Biochemist: The target is a ProQ/FINO family protein from Enterobacteriaceae.

Its sequence is: KPKPLKVGITDDLIQDIAIRELAFGAGALRAAVASYVQSPRYYRALMAGGARYDLKEQPCGDVTPQEQKEAETRLMVLNDRRKARKPR

The starting minibinder is: SRDEVLARLAAGSDDDPLIANAQLAAAYVYIRYGAADPDAVPRLEAEQDGDRLRLTARYSDGRRVTILATRSRPPRIFDEDGDEIETPFPPQ

Backbone model:
Amino acid sequence: KPKPLKVGITDDLIQDIAIRELAFGAGALRAAVASYVQSPRYYRALMAGGARYDLKEQPCGDVTPQEQKEAETRLMVLNDRRKARKPR
Amino acid sequence: SRDEVLARLAAGSDDDPLIANAQLAAAYVYIRYGAADPDAVPRLEAEQDGDRLRLTARYSDGRRVTILATRSRPPRIFDEDGDEIETPFPPQ
Repeated sequence: KPKPLKVGITDDLIQDIAIRELAFGAGALRAAVASYVQSPRYYRALMAGGARYDLKEQPCGDVTPQEQKEAETRLMVLNDRRKARKPR
Repeated sequence: SRDEVLARLAAGSDDDPLIANAQLAAAYVYIRYGAADPDAVPRLEAEQDGDRLRLTARYSDGRRVTILATRSRPPRIFDEDGDEIETPFPPQ
């Protein structure tokens, strides 16, 4: 179950991977973060509210009411796009 | 070859959808399982069978994650018990 992440966590993750040998680089990392934070499950996690977590899983802020409303709007846009695609 | 696949995975980007999808899954596993312990360095094994790539990450604490990638999204990810982990990647 996803947790809300620190705003700007991608930069922290990029610096972290610079000191590790991993099977990907910054490009794949940015794409993975984008997919994760733009997923319906993530938007539902933001709508639930609560704390945001940094890369060490420590609380580092809260999801604001405005951010919860924005997540709801973004989820609605995603659902509309899925309905606009042809069914398989 | 195996050595070519490992080198391409480590290179950070690739135009081949098979390699790119494997890198994407590995990055997600890192976000989900690896970043919380910045001192952990998983042992990685890669195996290619035709158009399928298996990447196994073994962590020092005994965790194991297996990635199965093809040229199509989404890559599939499994925990050490063989249970599939949902990914946030849309199908192609």

Structural biologist: All the structures and binding changes we discuss are a computer model's predictions, not experimental observations.

Biochemist: The first trial is A27T, in the binder's second helix. What happens?

Structural biologist: Predicted binding is far weaker. The alanine rests against the target's F24 and A28, and with threonine there is no reliable bound arrangement. I infer that the fit is too close for a branched, polar side chain. The starting design remains our baseline.

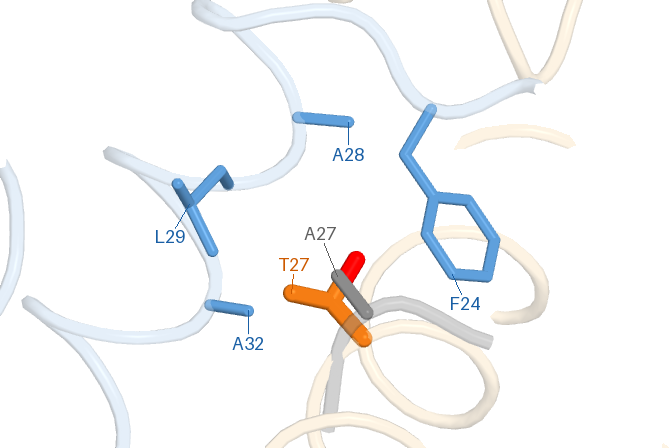
The binder's A27T change, with the old side chain gray, the new one orange, and target residues F24, A28, L29 and A32 blue. Here and below, any dashes link polar atoms that lie close in one sampled model; the description keeps to bonds found in a majority of the models.

Biochemist: What about A26Y, one position earlier in that helix?

Structural biologist: It is predicted to be tolerated, with no real gain, so alanine stays. Tyrosine keeps the contact with the target's F24 and also reaches A23. However, the binder's L9 loses its contact with A23 and its backbone hydrogen bond to F24, while the binder's A36 loses its backbone bond to target L55. The gains and losses may cancel.

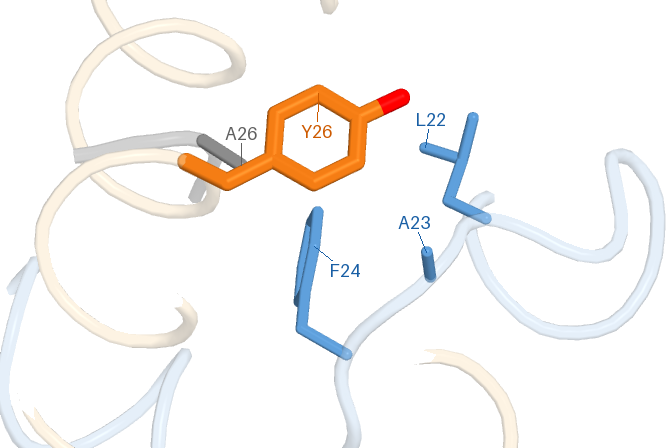
A26Y on the binder, beside target residues L22, A23 and F24.

Biochemist: And A40E, in the loop after the second helix?

Structural biologist: That is expected to hurt badly, and it is dropped. A40 hydrogen-bonds through its backbone to the target's R20, whereas the glutamate variant cannot be placed on the target with confidence. An acid near arginine sounds attractive, but the longer, charged side chain may disturb the loop shape that presents the backbone.

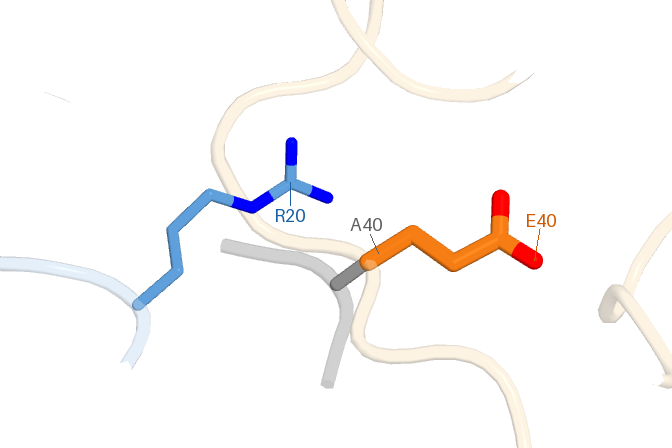
The binder's A40E change with target residue R20.

Biochemist: How does A36Q fare in the same loop?

Structural biologist: Predicted binding is about the same, so the baseline stands. Glutamine still touches the target's E57 but lacks alanine's backbone hydrogen bond to L55. Elsewhere, binder Y30 gains a contact with target R20, and binder F89 loses one with target A32. The extra length seems to bring no net benefit.

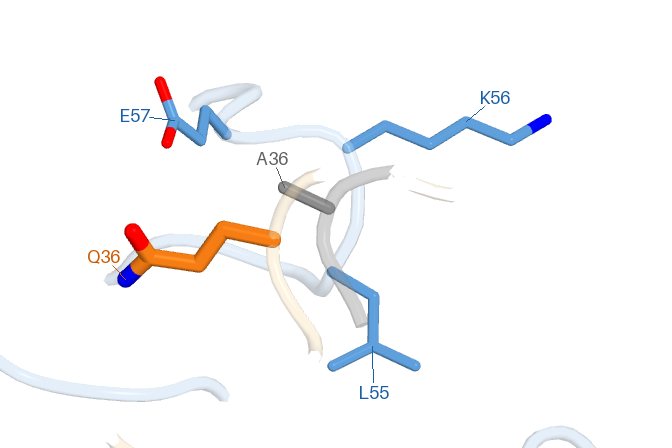
A36Q on the binder, near target residues L55, K56 and E57.

Biochemist: What does P38W do, also in that loop?

Structural biologist: It makes little difference to predicted binding and is not kept. Proline only grazes the target's R20 and K56, while tryptophan lies against L22 and bonds to R20 through its backbone. In exchange, binder A36 and D37 lose their backbone bonds to target L55 and R20, and binder F89 leaves target A32. It looks like an even trade.

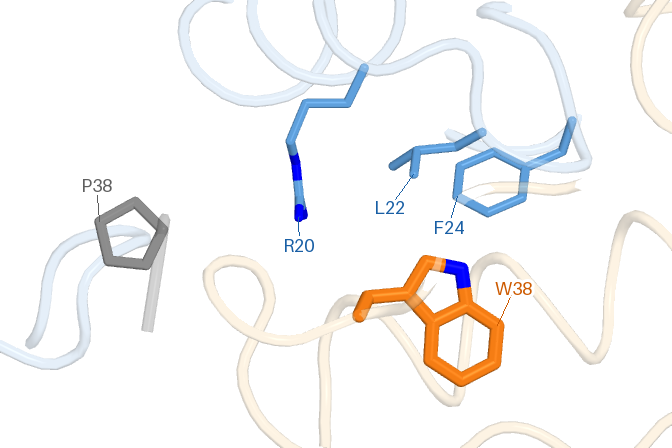
P38W with target residues R20, L22 and F24, the old binder laid onto the new pose.

Biochemist: Back in the second helix, what about A26L?

Structural biologist: Predicted binding is stronger, and this becomes the baseline. Leucine contacts the target's F24 just as alanine does, but its larger hydrophobic side chain probably covers the ring better. The binder's L9 again loses its contacts with target A23 and F24, so those appear dispensable.

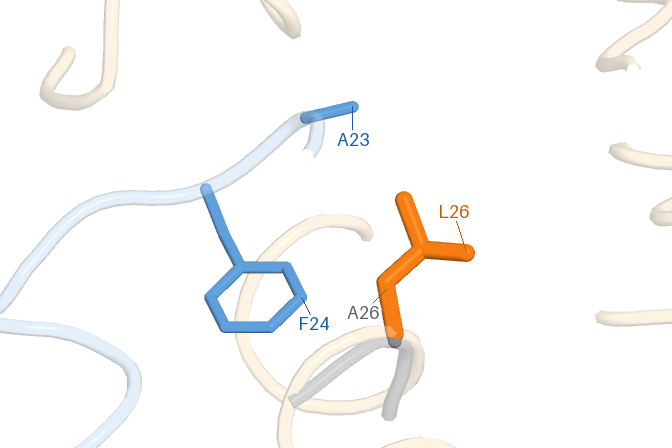
The binder's A26L change beside target residues A23 and F24.

Biochemist: A turn further along, how does Y30K come out?

Structural biologist: It is predicted to be severely damaging, so tyrosine stays. Y30 sits among the target's L13, I17, L22, F24 and L29 and hydrogen-bonds to D16. With lysine, no convincing complex emerges. Lysine could in principle pair with D16, but it would presumably put a charge into a greasy pocket that the aromatic ring fills much better.

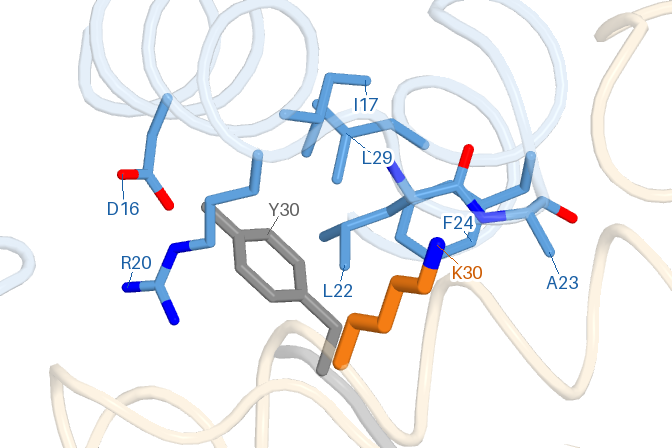
Y30K laid onto the earlier design's pose, with target residues including D16, I17, L22, F24 and L29.

Biochemist: Suppose position 27 gets an aromatic ring, with A27Y?

Structural biologist: Predicted binding is much weaker, and alanine is retained. In place of its close fit against target F24 and A28, there is no dependable binding mode. Since threonine and tyrosine both fare so poorly, the likeliest reading is that this spot has room only for something very small.

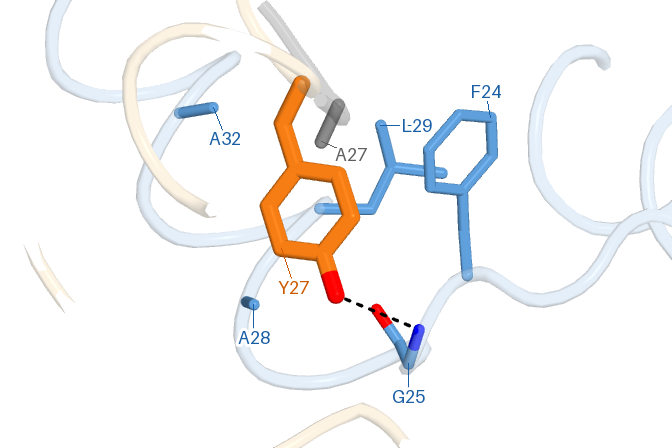
A27Y on the binder, with target residues F24, G25, A28, L29 and A32.

Biochemist: What is the effect of L26V next door?

Structural biologist: It is expected to hurt, so we keep leucine. Valine still touches the target's F24, but the binder's Q23 no longer does. Valine is shorter and branches next to the backbone, which suits a helix less well, and either feature could loosen the fit around that ring.

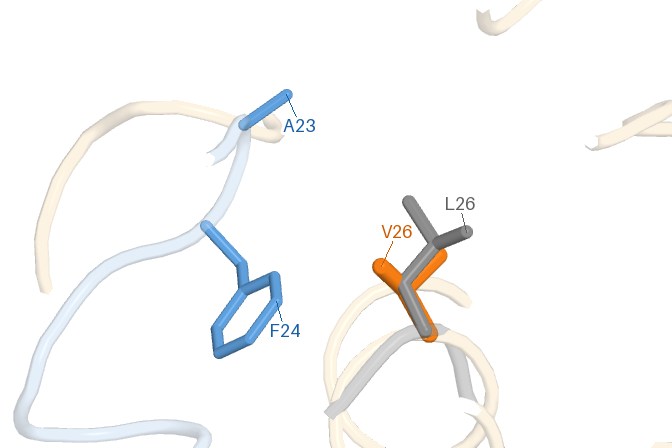
The binder's L26V change next to target residues A23 and F24.

Biochemist: And F89Y, in the loop near the binder's C-terminus?

Structural biologist: Predicted binding weakens, and phenylalanine stays. In this baseline F89 only brushes the target's S35. Tyrosine settles against both A32 and S35, but the binder's L24 loses its own contact with A32. The tail may gain at the helix's expense, though the contacts do not settle the matter.

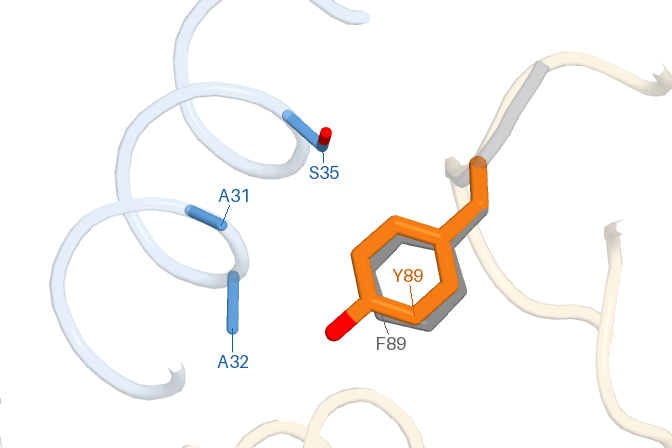
F89Y on the binder, alongside target residues A31, A32 and S35.

Biochemist: What about A35G, just past the second helix?

Structural biologist: That change is predicted to be damaging and is set aside. Alanine and glycine both make a backbone hydrogen bond to the target's R20, so the contacts do not explain it. Glycine's flexibility might make the loop costlier to hold in its bound shape.

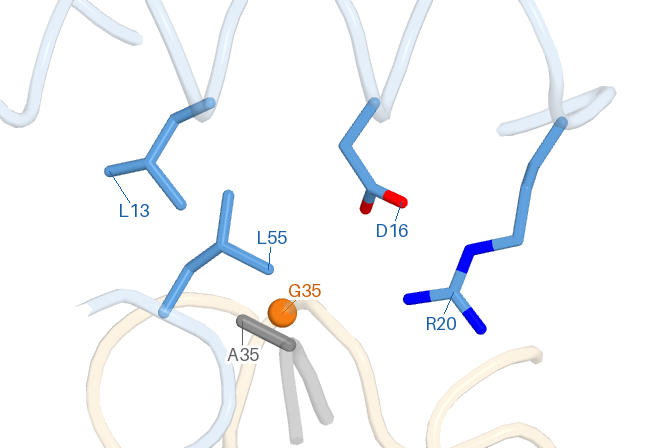
The binder's A35G change with target residues L13, D16, R20 and L55.

Biochemist: And an acid at the same position, A35D?

Structural biologist: It is expected to hurt a great deal, so the baseline is unchanged. Alanine offers its backbone to the target's R20, but the aspartate variant has no trustworthy placement to inspect. Its charge may sit poorly near the target's hydrophobic L13 and L55 and acidic D16, despite the nearby arginine.

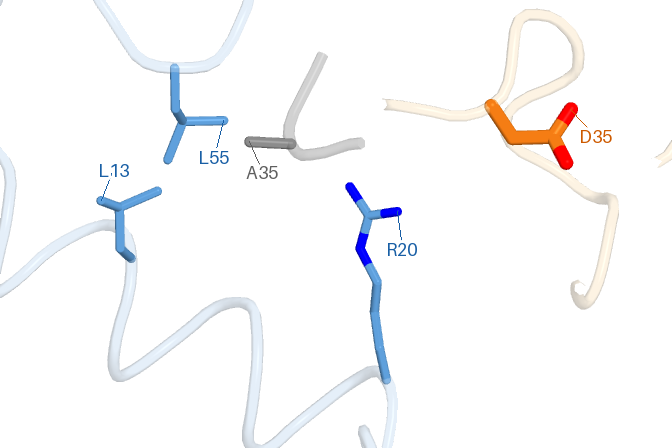
A35D laid onto the earlier design's pose, with target residues L13, R20 and L55.

Biochemist: How does P88N do in the C-terminal loop?

Structural biologist: It is predicted to be advantageous and joins A26L in the baseline. Proline leans on the target's S35 and Y36. Asparagine instead contacts S39 and hydrogen-bonds to the backbone of Q38. Its amide can satisfy an exposed backbone group as proline's ring cannot, which plausibly explains the gain.

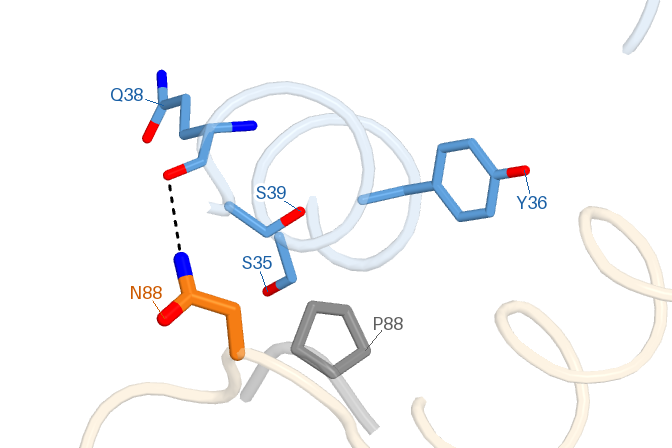
P88N on the binder, with target residues S35, Y36, Q38 and S39.

Biochemist: On that baseline, what does L26Y do in the helix?

Structural biologist: Predicted binding is weaker, so leucine remains. Tyrosine adds target A23 to the existing F24 contact. Binder R32 also meets target Y36, and binder N88 gains a backbone bond to target S35. These additions do not explain the decline, but it fits the earlier trials, where tyrosine only matches alanine and leucine beats it.

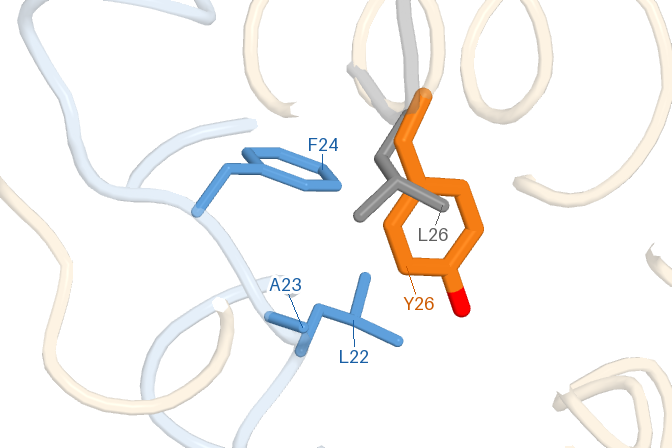
The binder's L26Y change near target residues L22, A23 and F24.

Biochemist: What about E86W, back in the C-terminal loop?

Structural biologist: It is expected to hurt and is not adopted. Glutamate lies against the target's R41 and forms a salt bridge with it, whereas tryptophan hardly reaches it. Binder N88 gains a backbone bond to target S35, and binder G34 loses one to target R20. The missing charge pair is the most likely cause.

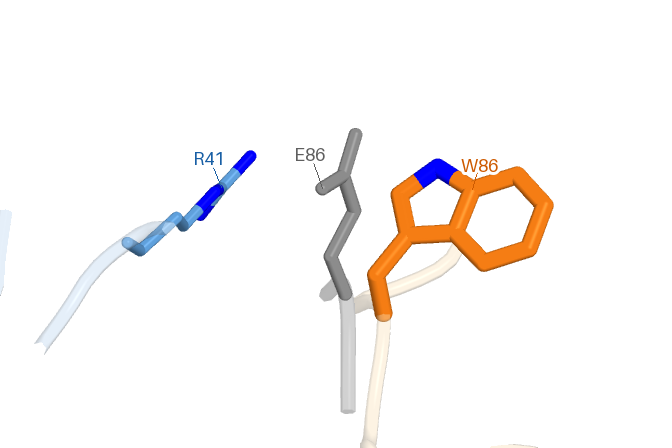
E86W on the binder, with target residue R41.

Biochemist: What happens with A35P, in the loop leaving the second helix?

Structural biologist: This is expected to help, and it enters the baseline. Proline keeps alanine's backbone hydrogen bond to the target's R20 and adds hydrophobic contacts with L13 and L55, although binder G34 loses its bond to R20. The ring probably fills a small nonpolar patch while stiffening the loop, which would also fit glycine's poorer showing.

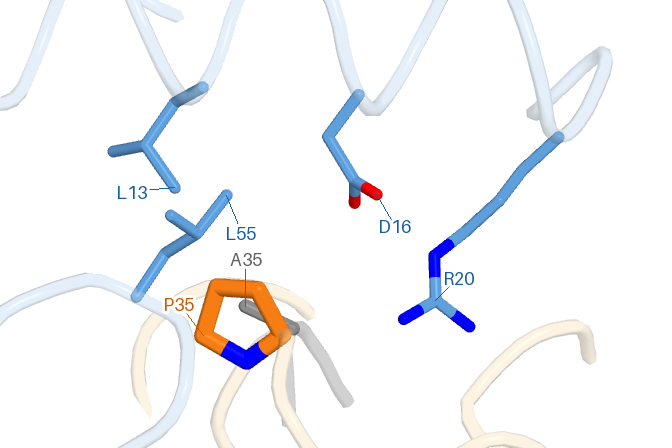
The binder's A35P change among target residues L13, D16, R20 and L55.

Biochemist: And reversing a charge in that loop, with D37K?

Structural biologist: Predicted binding is essentially unchanged, so aspartate stays. Lysine preserves the backbone bond to the target's R20 and forms a salt bridge with E57, while binder A36 loses its contact with E57. That loss may offset the gain, and salt bridges exposed to water often contribute little.

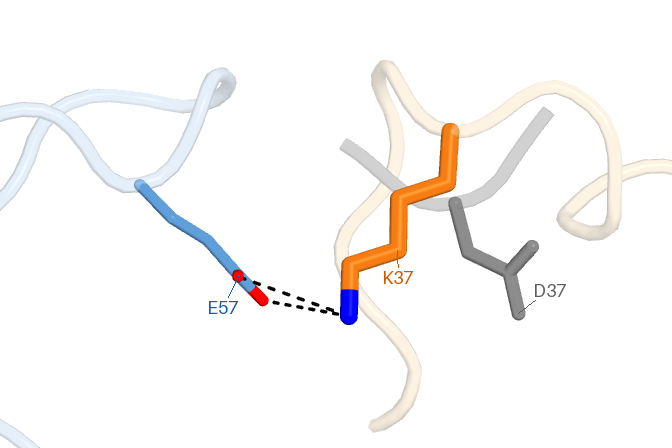
D37K on the binder, with target residue E57.

Biochemist: How does P35I compare with the baseline?

Structural biologist: It is predicted to be damaging, and proline is kept. Isoleucine touches the target's L13 and L55 too, but the backbone bond to R20 disappears, as does the bond between binder A36 and target L55. This suggests that proline supplies a useful backbone shape as well as a hydrophobic surface.

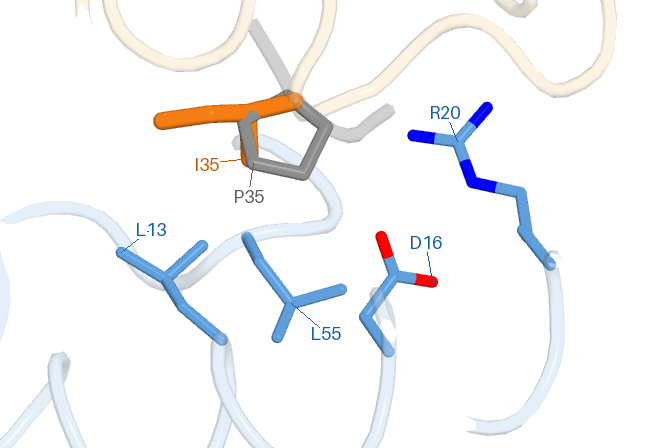
The binder's P35I change with target residues L13, D16, R20 and L55.

Biochemist: Which design comes out best overall?

Structural biologist: The one carrying A26L, A35P and P88N, whose predicted binding is far stronger than the starting design's, with a confidently modelled interface.

Its sequence is: SRDEVLARLAAGSDDDPLIANAQLALAYVYIRYGPADPDAVPRLEAEQDGDRLRLTARYSDGRRVTILATRSRPPRIFDEDGDEIETNFPPQ

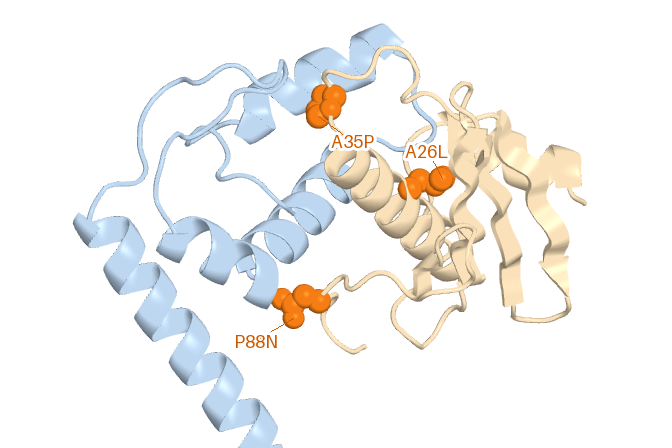
The whole final complex, with the target pale blue, the binder pale orange, and the side chains changed by A26L, A35P and P88N as orange spheres.

Biochemist: So what does this target want from a binder?

Structural biologist: The predictions favor a hydrophobic helix face against the target's F24 and its helical stretch from A28 to Y36. On the binder, that means leucine at 26, a tiny alanine at 27, and tyrosine at 30 to fill the pocket and bond to target D16. Binder L24, Y28 and I31 extend that face, though no trial tests them.

In the following loop, they favor proline at 35 and a backbone positioned to hydrogen-bond with target R20 and L55. Binder positions 36 to 38 accept the replacements tried without benefiting. In the tail, they favor glutamate at 86 to pair with target R41, and asparagine at 88 to reach the backbone of target Q38.

The changes predicted to cost the most are extra bulk at binder position 27, lysine at 30, and acids at 35 or 40. Valine or tyrosine at 26, glycine or isoleucine at 35, tryptophan at 86 and tyrosine at 89 also fall short of the favored residues.